Mutations at the interface of a nanobody with YybR

A tyrosine on a helix of YybR, a putative bacterial helix-turn-helix transcriptional regulator, offers a binder both an aromatic ring and a hydroxyl group. The site around it is mostly helical and is addressed here by a 114-residue nanobody. None of these binders has been made or assayed, and all structures and effects on binding are predictions.

Target sequence: MNNESIQRKSNIADTPYVYTLSILGGKWKMIILYLLYGHKVVRYNELKRLIGTITYKTLSIQLKELEKDGLVTRKEYPQVPPKVEYSLSEKGRSLIPIMGAMCIWGQEHR

Starting nanobody: QVQLVESGGGLVQVGGSLRLSCVVSGSIFPGVTVGWYRQAPGKRREMVADIYPFGSKDYAGSVKGRFTISRDNAKKTSYLQMNNVKPEDTGVYYCRLDGVPDYWGQGTQVTVSS

Here is the predicted structure of the unmutated complex.
């Protein structure tokens, strides 16, 4: 056995498709992005409620990663209780055609 | 590839009703926001109504209570029901589909006569 099998696995990792998965993959990120798109602007606690099964800890981690990757915008209002809103950034909105295609495929095959 | 075709415009008397339709060809309609904008001569194109993928709706204040937006995802069609129309509702009505950039129809003329 030579190293060719290891190198072939590395070749898939260099594709734009796998790059996109590294940004959008996982259980929650595409769900979060679609909710922010579909509701335009969502408060933090409303986003938790809409997803339901996600923990607050996990939601916060996912949102921080999405913000770091430039896909969501966070806006905090100084009030009691604090109001934090999330929305898609312009880069996040560039995913609308992809999210739309996922919805169409899902509608046709479920 | 994505095309939007508005219809249903025309002449309508003050206080009357008109229903606009927007038929979308292409594959993304059910998953994105559909909206209606309008433009009167010499004015900026202004938002009239949006309907989001989950059924939430937004209306401009000037049409709230008089206009109703709806969508039929099976027919890839959005409707704008215009009731109790006023002279300020006169203009070209454009269907808009969310995108990057947004997709726009060619528009349909609505003229409210006194």
């Amino acid at each position: 056995m030579n190293n060719e099998s290891i190198q072939r696995k590395s070749n898939i990792a260099d594709t734009p498709y796998v790059y996109t998965l590294s940004i959008l993959g996982g259980k929650w990120k595409m769900i979060i992005l679609y909710l922010l798109y579909g509701h335009k602007v969502v408060r933090y606690n409303e986003l938790k409620r809409l997803i339901g099964t996600i923990t607050y800890k996990t939601l916060s981690i996912q949102l921080k990663e999405l913000e770091k990757d430039g896909l969501v915008t966070r806006k905090e209002y100084p009030q009691v209780p604090p109001k934090v809103e999330y929305s898609l950034s312009e880069k996040g909105r560039s995913l609308i055609p992809i999210m739309g295609a996922m919805c169409i495929w899902g509608q046709e095959h479920r | 590839q994505v095309q939007l075709v508005e219809s249903g415009g025309g002449l309508v008397q003050v206080g009357g009703s008109l229903r606009l339709s927007c038929v979308v060809s292409g594959s993304i309609f059910p998953g994105v926001t559909v909206g209606w904008y309008r433009q009167a001569p010499g004015k900026r194109r202004e938002m009239v109504a949006d309907i989001y993928p989950f059924g939430s709706k937004d209306y401009a204040g000037s049409v709230k209570g008089r206009f109703t937006i709806s969508r039929d995802n099976a027919k890839k069609t959005s409707y704008l029901q215009m009731n109790n129309v006023k002279p300020e509702d006169t203009g070209v009505y454009y269907c808009r589909l969310d995108g990057v950039p947004d997709y726009w129809g060619q528009g349909t003329q609505v003229t409210v006569s006194s």

Numbering is sequential along each chain and follows no antibody scheme. The tyrosine is target Y37, initially contacted by binder V32 and T33 in CDR1, P53 in CDR2 and D98 in CDR3. All mutations are in the binder. Each design is built on and compared with the reference, the best design so far, beginning with the starting nanobody.

Design 1 combines I28V, F54R, S56D and G99F and gives a large predicted loss of affinity. In the reference, binder I28 rests on target I104, and binder F54 lies against target Y34, L35, G38 and H39. The mutant has no reliable pose. Replacing that ring with a charged side chain may be costly, but the four mutations cannot be separated.

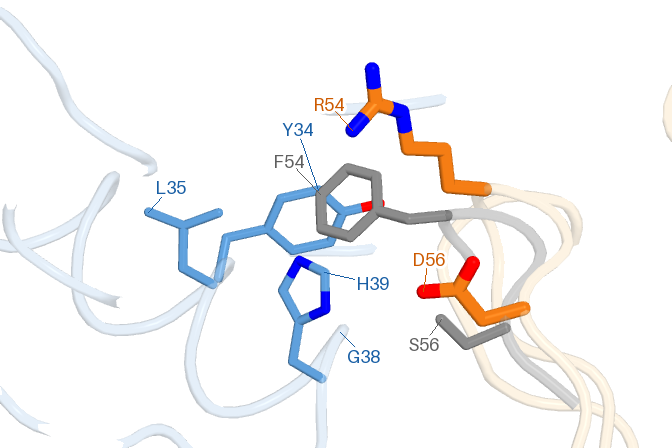
F54R and S56D overlaid on the earlier pose near target Y34, L35, G38 and H39, with old side chains gray, new ones orange and target residues blue. These views use one predicted model apiece and draw its polar contacts as dashes; the description keeps to bonds found in a majority of the models.

Design 2, with S27D and P53R, is expected to reduce affinity. Binder S27 only grazes target I104, whereas P53 fits against target Y37 and G38. The new binding geometry is uncertain, though a long, flexible arginine plausibly suits this close approach less well than a compact proline.

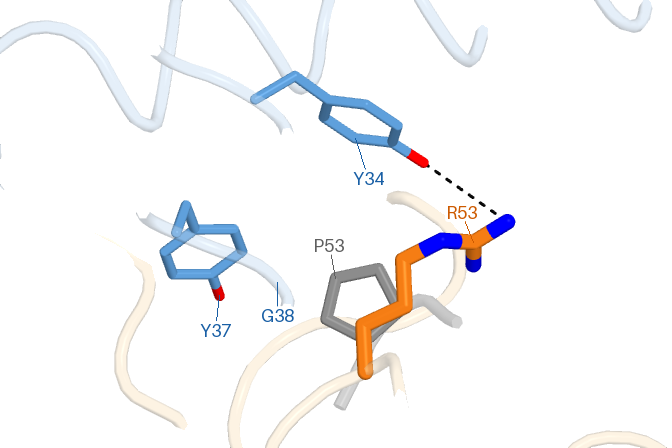
P53R with target Y34, Y37 and G38.

In design 3, T33I, D98I, G99P and V100F together bring a predicted loss. The mutations replace binder T33 and D98, both hydrogen bonded to target Y37, and V100, which touches target S94. Isoleucine cannot keep the salt bridge from D98 to target R93, and proline may constrain CDR3. Without a dependable pose, the cause remains open.

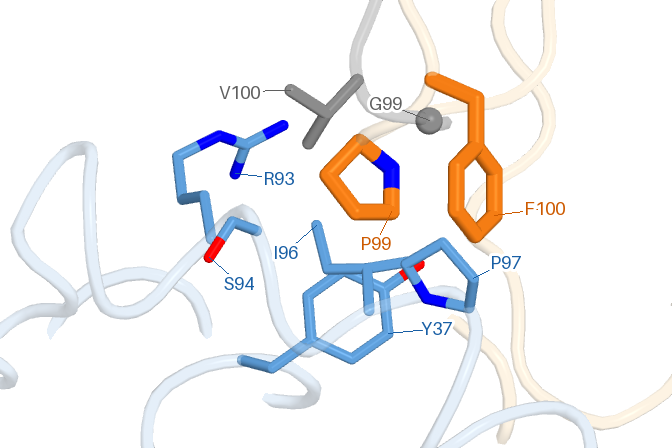
V100F and G99P overlaid on the earlier pose near target Y37, R93, S94, I96 and P97.

Y52L and G99L, in design 4, are also expected to reduce affinity. Binder Y52 lies against target K40, while G99 has no stable contact. Leucine may cover the lysine side chain less well than a flat ring does, although the mutant cannot be placed with confidence.

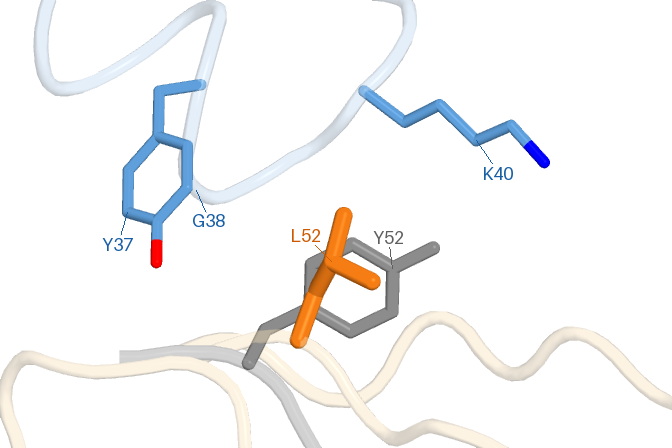
Y52L with target Y37, G38 and K40.

Design 5 carries G31R and D98N and leaves predicted affinity essentially unchanged. Binder R31 only brushes target Y34 and Y37, much as the glycine did. N98 gives up the hydrogen bond to target Y37 and the salt bridge to R93, and binder F54 loses target L35. The polar contacts of D98 therefore appear dispensable in this setting.

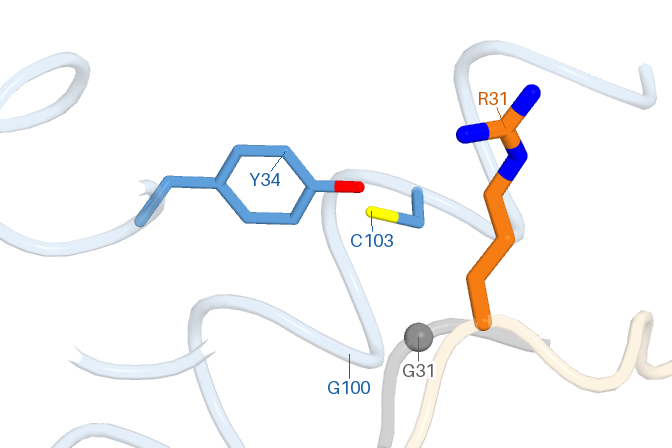
G31R with target Y34, G100 and C103.

Design 6 pairs G31Y with G99F for a large predicted gain. Two glycines with little or no contact become aromatic: Y31 in CDR1 lies against target C103 and I104, and F99 in CDR3 against target I96 and P97. Covering this nonpolar helix face probably outweighs a new close approach between the like charges of binder R96 and target R93. Neither mutation can be credited alone, and both pass into the new reference.

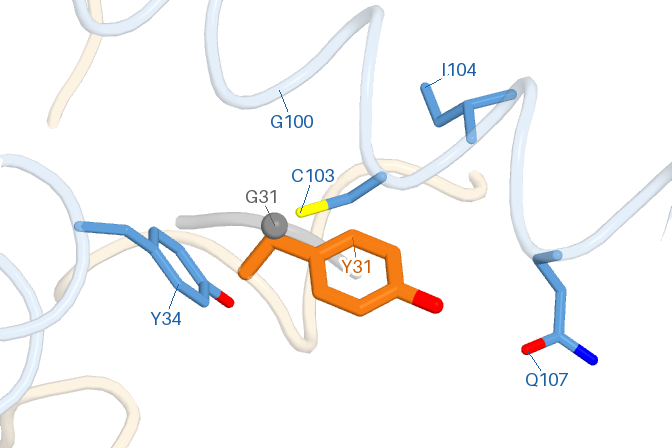
G31Y with target Y34, G100, C103, I104 and Q107.

Design 7, with Y31I and F99L, is expected to reduce affinity sharply. Binder I31 keeps target C103 but loses I104, and L99 only skims target I96 and G100. Binder I28 also loses contact with target G100. Both replacements are hydrophobic, which suggests that the reach and shape of the rings matter as well.

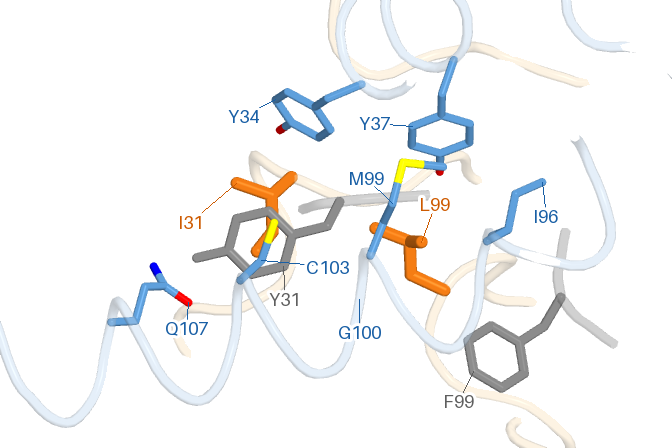
Y31I and F99L with target Y34, Y37, I96, G100 and C103.

A large predicted loss follows from Y31M, D58E, F99W and V100I in design 8. Binder M31 touches target C103 but no longer I104. Otherwise little is lost: E58 keeps the salt bridge to target K40, I100 stays on target P97, and W99 adds target G100 to I96 and P97. Removal of the tyrosine is a candidate cause, but the contacts do not fully explain so large an effect.

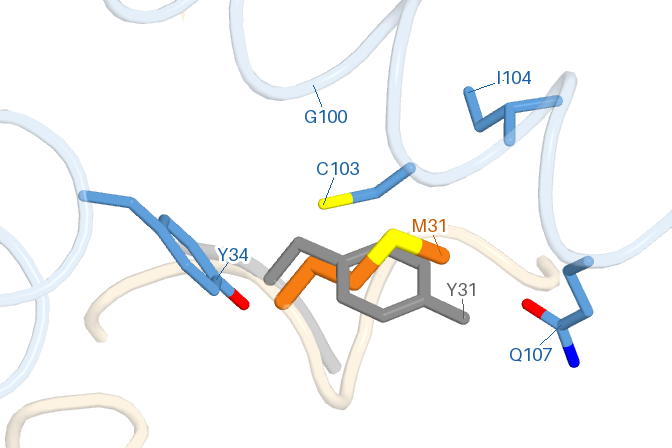
Y31M with target Y34, G100, C103, I104 and Q107.

Design 9 introduces S27H and D98E with no appreciable change in predicted affinity. Binder H27 remains at the margin of target I104. The longer E98 keeps the salt bridge to target R93, hydrogen bonds to Y37 and rests against Y37 and I96, while binder R96 is no longer close to target R93. These apparent improvements yield no net benefit, and design 6 remains the reference.

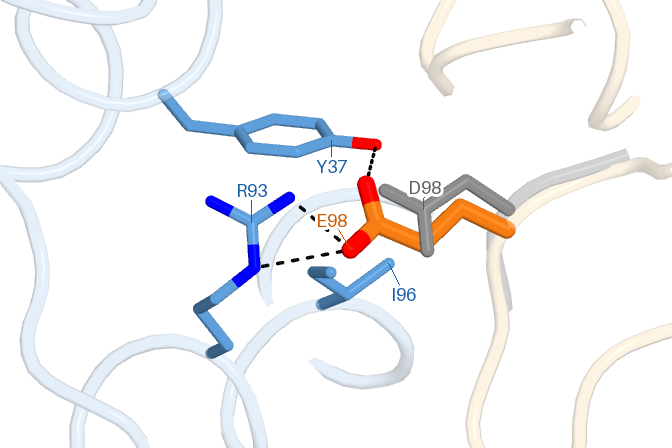
D98E with target Y37, R93 and I96.

For design 10, S27I and G55T, the predicted loss is large. Binder position 27 loses its faint contact with target I104, and position 55 has no stable contact before or after. The contacts do not explain the result. One possibility is that CDR2 needs a backbone conformation at position 55 that favors glycine.

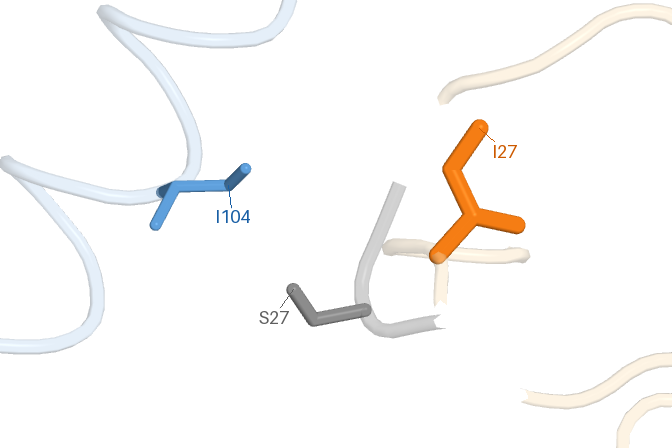
S27I with target I104.

F54T and G55H in design 11 are expected to reduce affinity. In the reference, binder F54 covers target Y34, L35, G38 and H39 and makes a main-chain hydrogen bond with G38. T54 hydrogen bonds to the G38 backbone and touches H39 but loses Y34 and L35, and H55 makes no lasting contact. Either the smaller footprint or the missing glycine could be responsible.

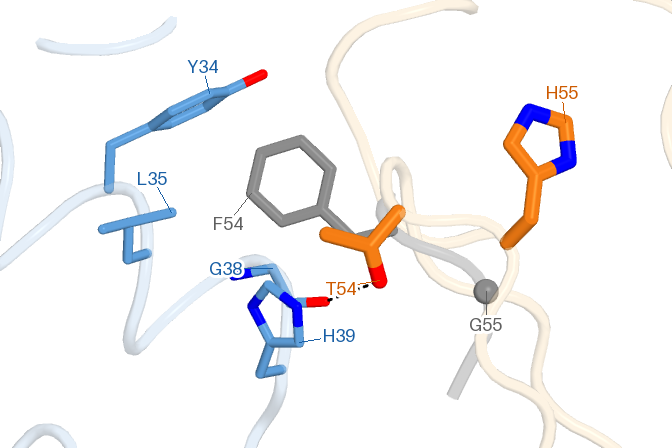
F54T and G55H with target Y34, L35, G38 and H39.

Design 12 combines V32D and F54D and shows a large predicted loss. No reliable pose emerges. Binder V32 has only slight contact with target Y37 in the reference, so the likelier cause is the exchange of the broad F54 ring for a short carboxylate, which is costly to shield from water.

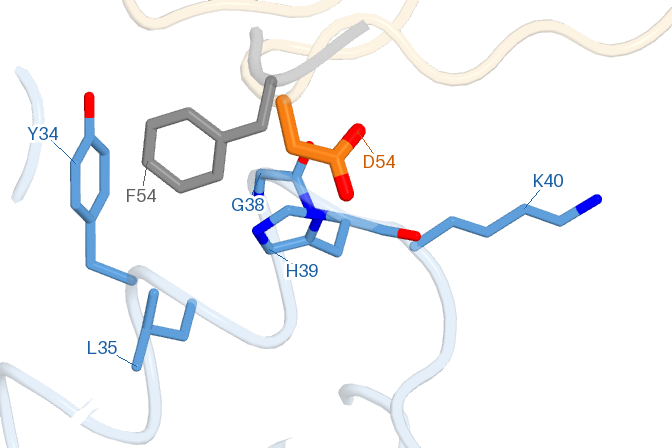
F54D overlaid on the earlier pose near target Y34, L35, G38, H39 and K40.

Design 13, with V32D and V100S, is expected to enhance affinity. Binder D32 barely reaches target Y37, and S100 trades contact with target P97 for a light touch on I104. The gain may come from a shift in the interface: binder I28 moves from target G100 to C103 and Q107, binder Y52 gains target Y37, and binder R96 parts from target R93, although binder F54 loses target L35. This design becomes the reference, and its tolerance of D32 further implicates F54D in design 12.

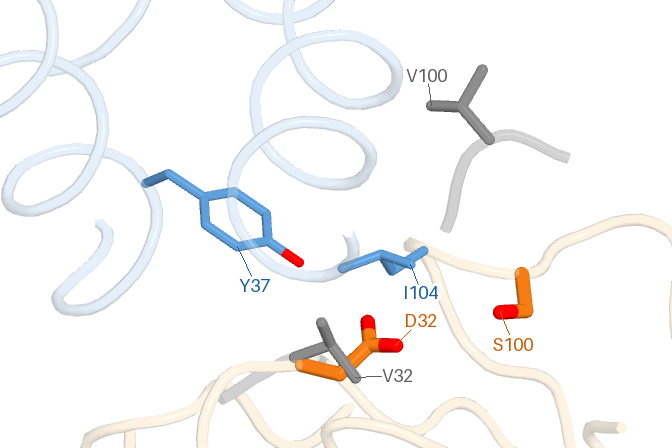
V100S and V32D with target Y37 and I104, the earlier binder overlaid on the new pose.

In design 14, T33I, S56T, K57I and D98Y give a predicted gain. Binder I33 keeps the backbone hydrogen bond to target Y37 and replaces a second hydrogen bond with nonpolar contact. Y98 likewise gives up hydrogen bonding to that tyrosine, along with contact with target I96, but still lies against Y37. T56 preserves the hydrogen bond to the target H39 backbone and the contact with K40, while I57 removes a positive charge near that lysine.

Elsewhere, binder D32 now hydrogen bonds to target Y37, binder Y52 shifts from Y37 to target G38, and binder P53 loses Y37. A more nonpolar setting for the ring, with a polar partner retained, may explain the gain. No mutation is isolated, and all four enter the reference.

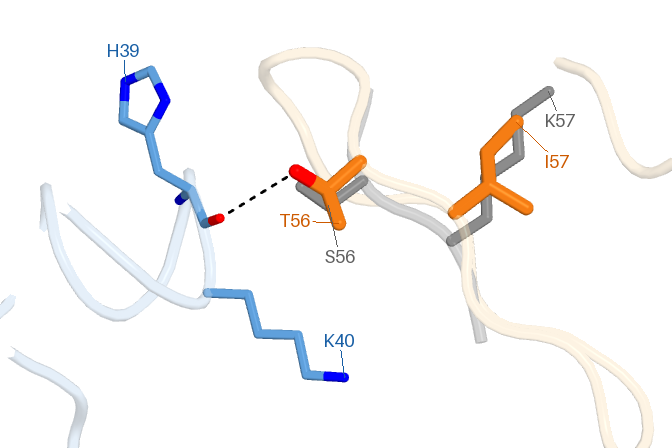
S56T and K57I with target H39 and K40.

Design 15, carrying Y98D and F99L, is expected to reduce affinity substantially. Binder F99 in the reference spans target Y37, I96, M99, G100 and C103, whereas L99 scarcely touches I96. Binder D98 restores the salt bridge to target R93 but leaves Y37. The ion pair apparently cannot make up for the two rings.

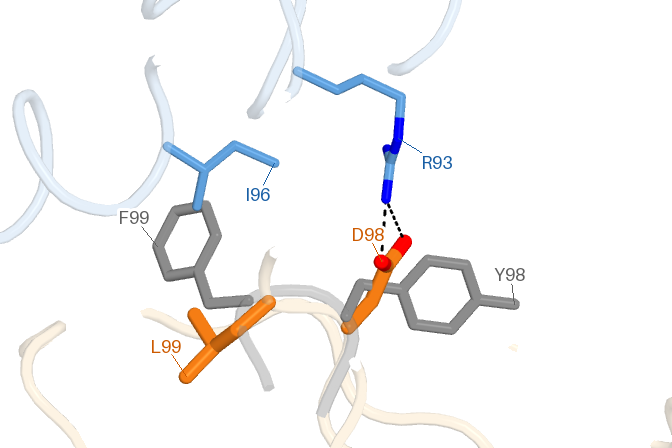
F99L and Y98D with target R93 and I96, the earlier binder overlaid on the new pose.

I33M, T56A, Y98E and F99L produce a large predicted loss in design 16. Binder M33 keeps only its backbone hydrogen bond to target Y37, and A56 loses the hydrogen bond to target H39. E98 exchanges target Y37 for I96 and a salt bridge to R93, and L99 falls short of target M99 and C103. Binder P53 regains Y37 as Y52 loses target G38. The cost is plausibly spread over several positions.

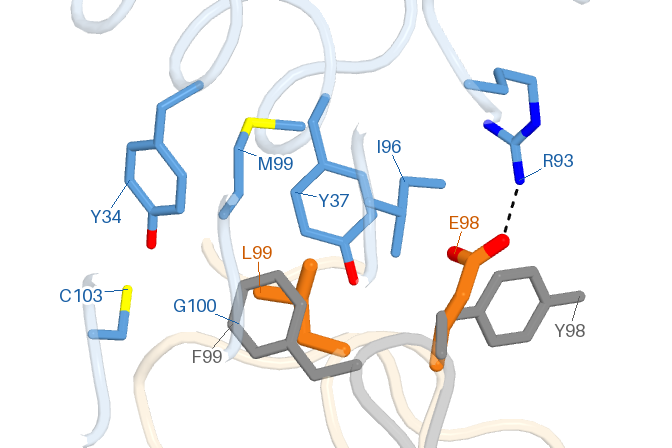
F99L and Y98E with target Y37, R93, I96, M99, G100 and C103.

Design 17 combines S27Y, Y52R, D58E and Y98D and is expected to reduce affinity greatly. The mutations remove the binder rings that lie against target G38 and K40 (Y52) and target Y37 (Y98). Arginine would also bring a positive charge close to K40, although the pose is too uncertain to show any new contact.

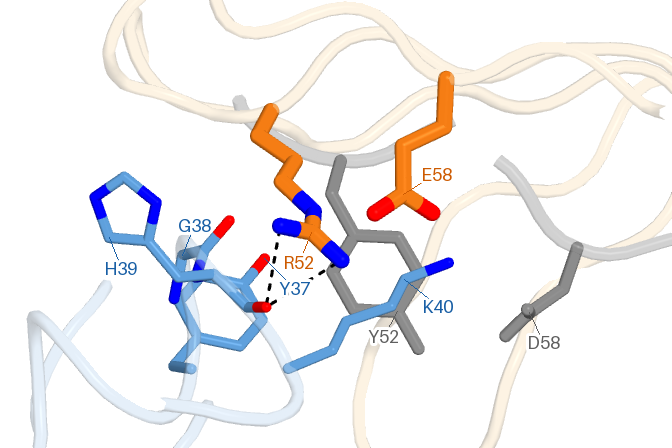
Y52R and D58E with target Y37, G38, H39 and K40.

With S27G and F99V, design 18 shows a large predicted loss. Binder position 27 gives up a marginal contact with target Q107, and V99 keeps target Y37, I96 and G100 but misses M99 and C103. Binder D32 and Y98 lose their contacts with Y37, and the backbone hydrogen bond of binder Y31 moves from target Y34 to Y37. The phenylalanine may thus help position its neighbors, though an effect of S27G cannot be excluded.

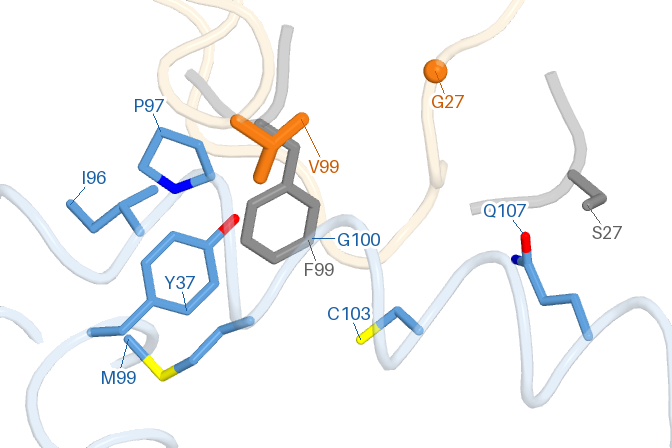
F99V and S27G with target Y37, I96, M99, G100, C103 and Q107.

Design 14 is the best overall, with a confidently modelled interface and a large predicted gain over the starting nanobody. It carries G31Y, V32D, T33I, S56T, K57I, D98Y, G99F and V100S.

Final nanobody: QVQLVESGGGLVQVGGSLRLSCVVSGSIFPYDIVGWYRQAPGKRREMVADIYPFGTIDYAGSVKGRFTISRDNAKKTSYLQMNNVKPEDTGVYYCRLYFSPDYWGQGTQVTVSS

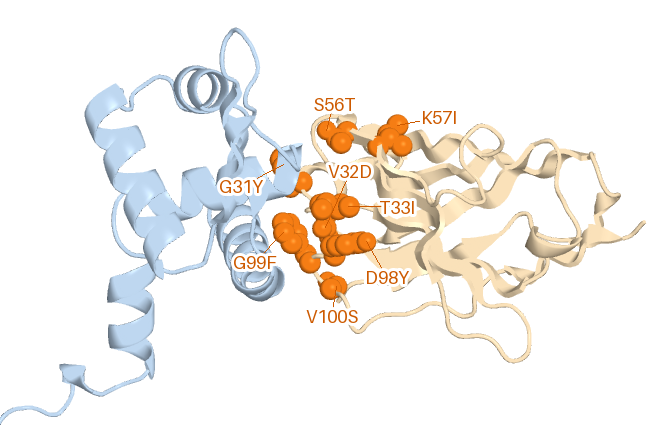
The final complex, with the target pale blue, the binder pale orange and side chains that differ from the start as orange spheres.

The predictions favor a binder that covers the nonpolar helix face from target I96 to I104 with tyrosine at binder position 31, phenylalanine at 99 and isoleucine at 28. Around target Y37, they favor nonpolar contact from binder I33 and Y98, with hydrogen bonds from D32 and the backbone of position 33. In CDR2, they favor retaining Y52, P53 and F54 over target G38 and its neighbors, a small hydroxyl side chain at 56 for the target H39 backbone, and an acid at 58 for target K40.

The changes to avoid, by the same predictions, are aliphatic replacements for the rings at binder positions 31 and 99, charged residues at 52 to 54, replacement of G55, and the sacrifice of aromatic contact for a salt bridge to target R93. Because every design changes several residues, these preferences are inferred from combinations of mutations.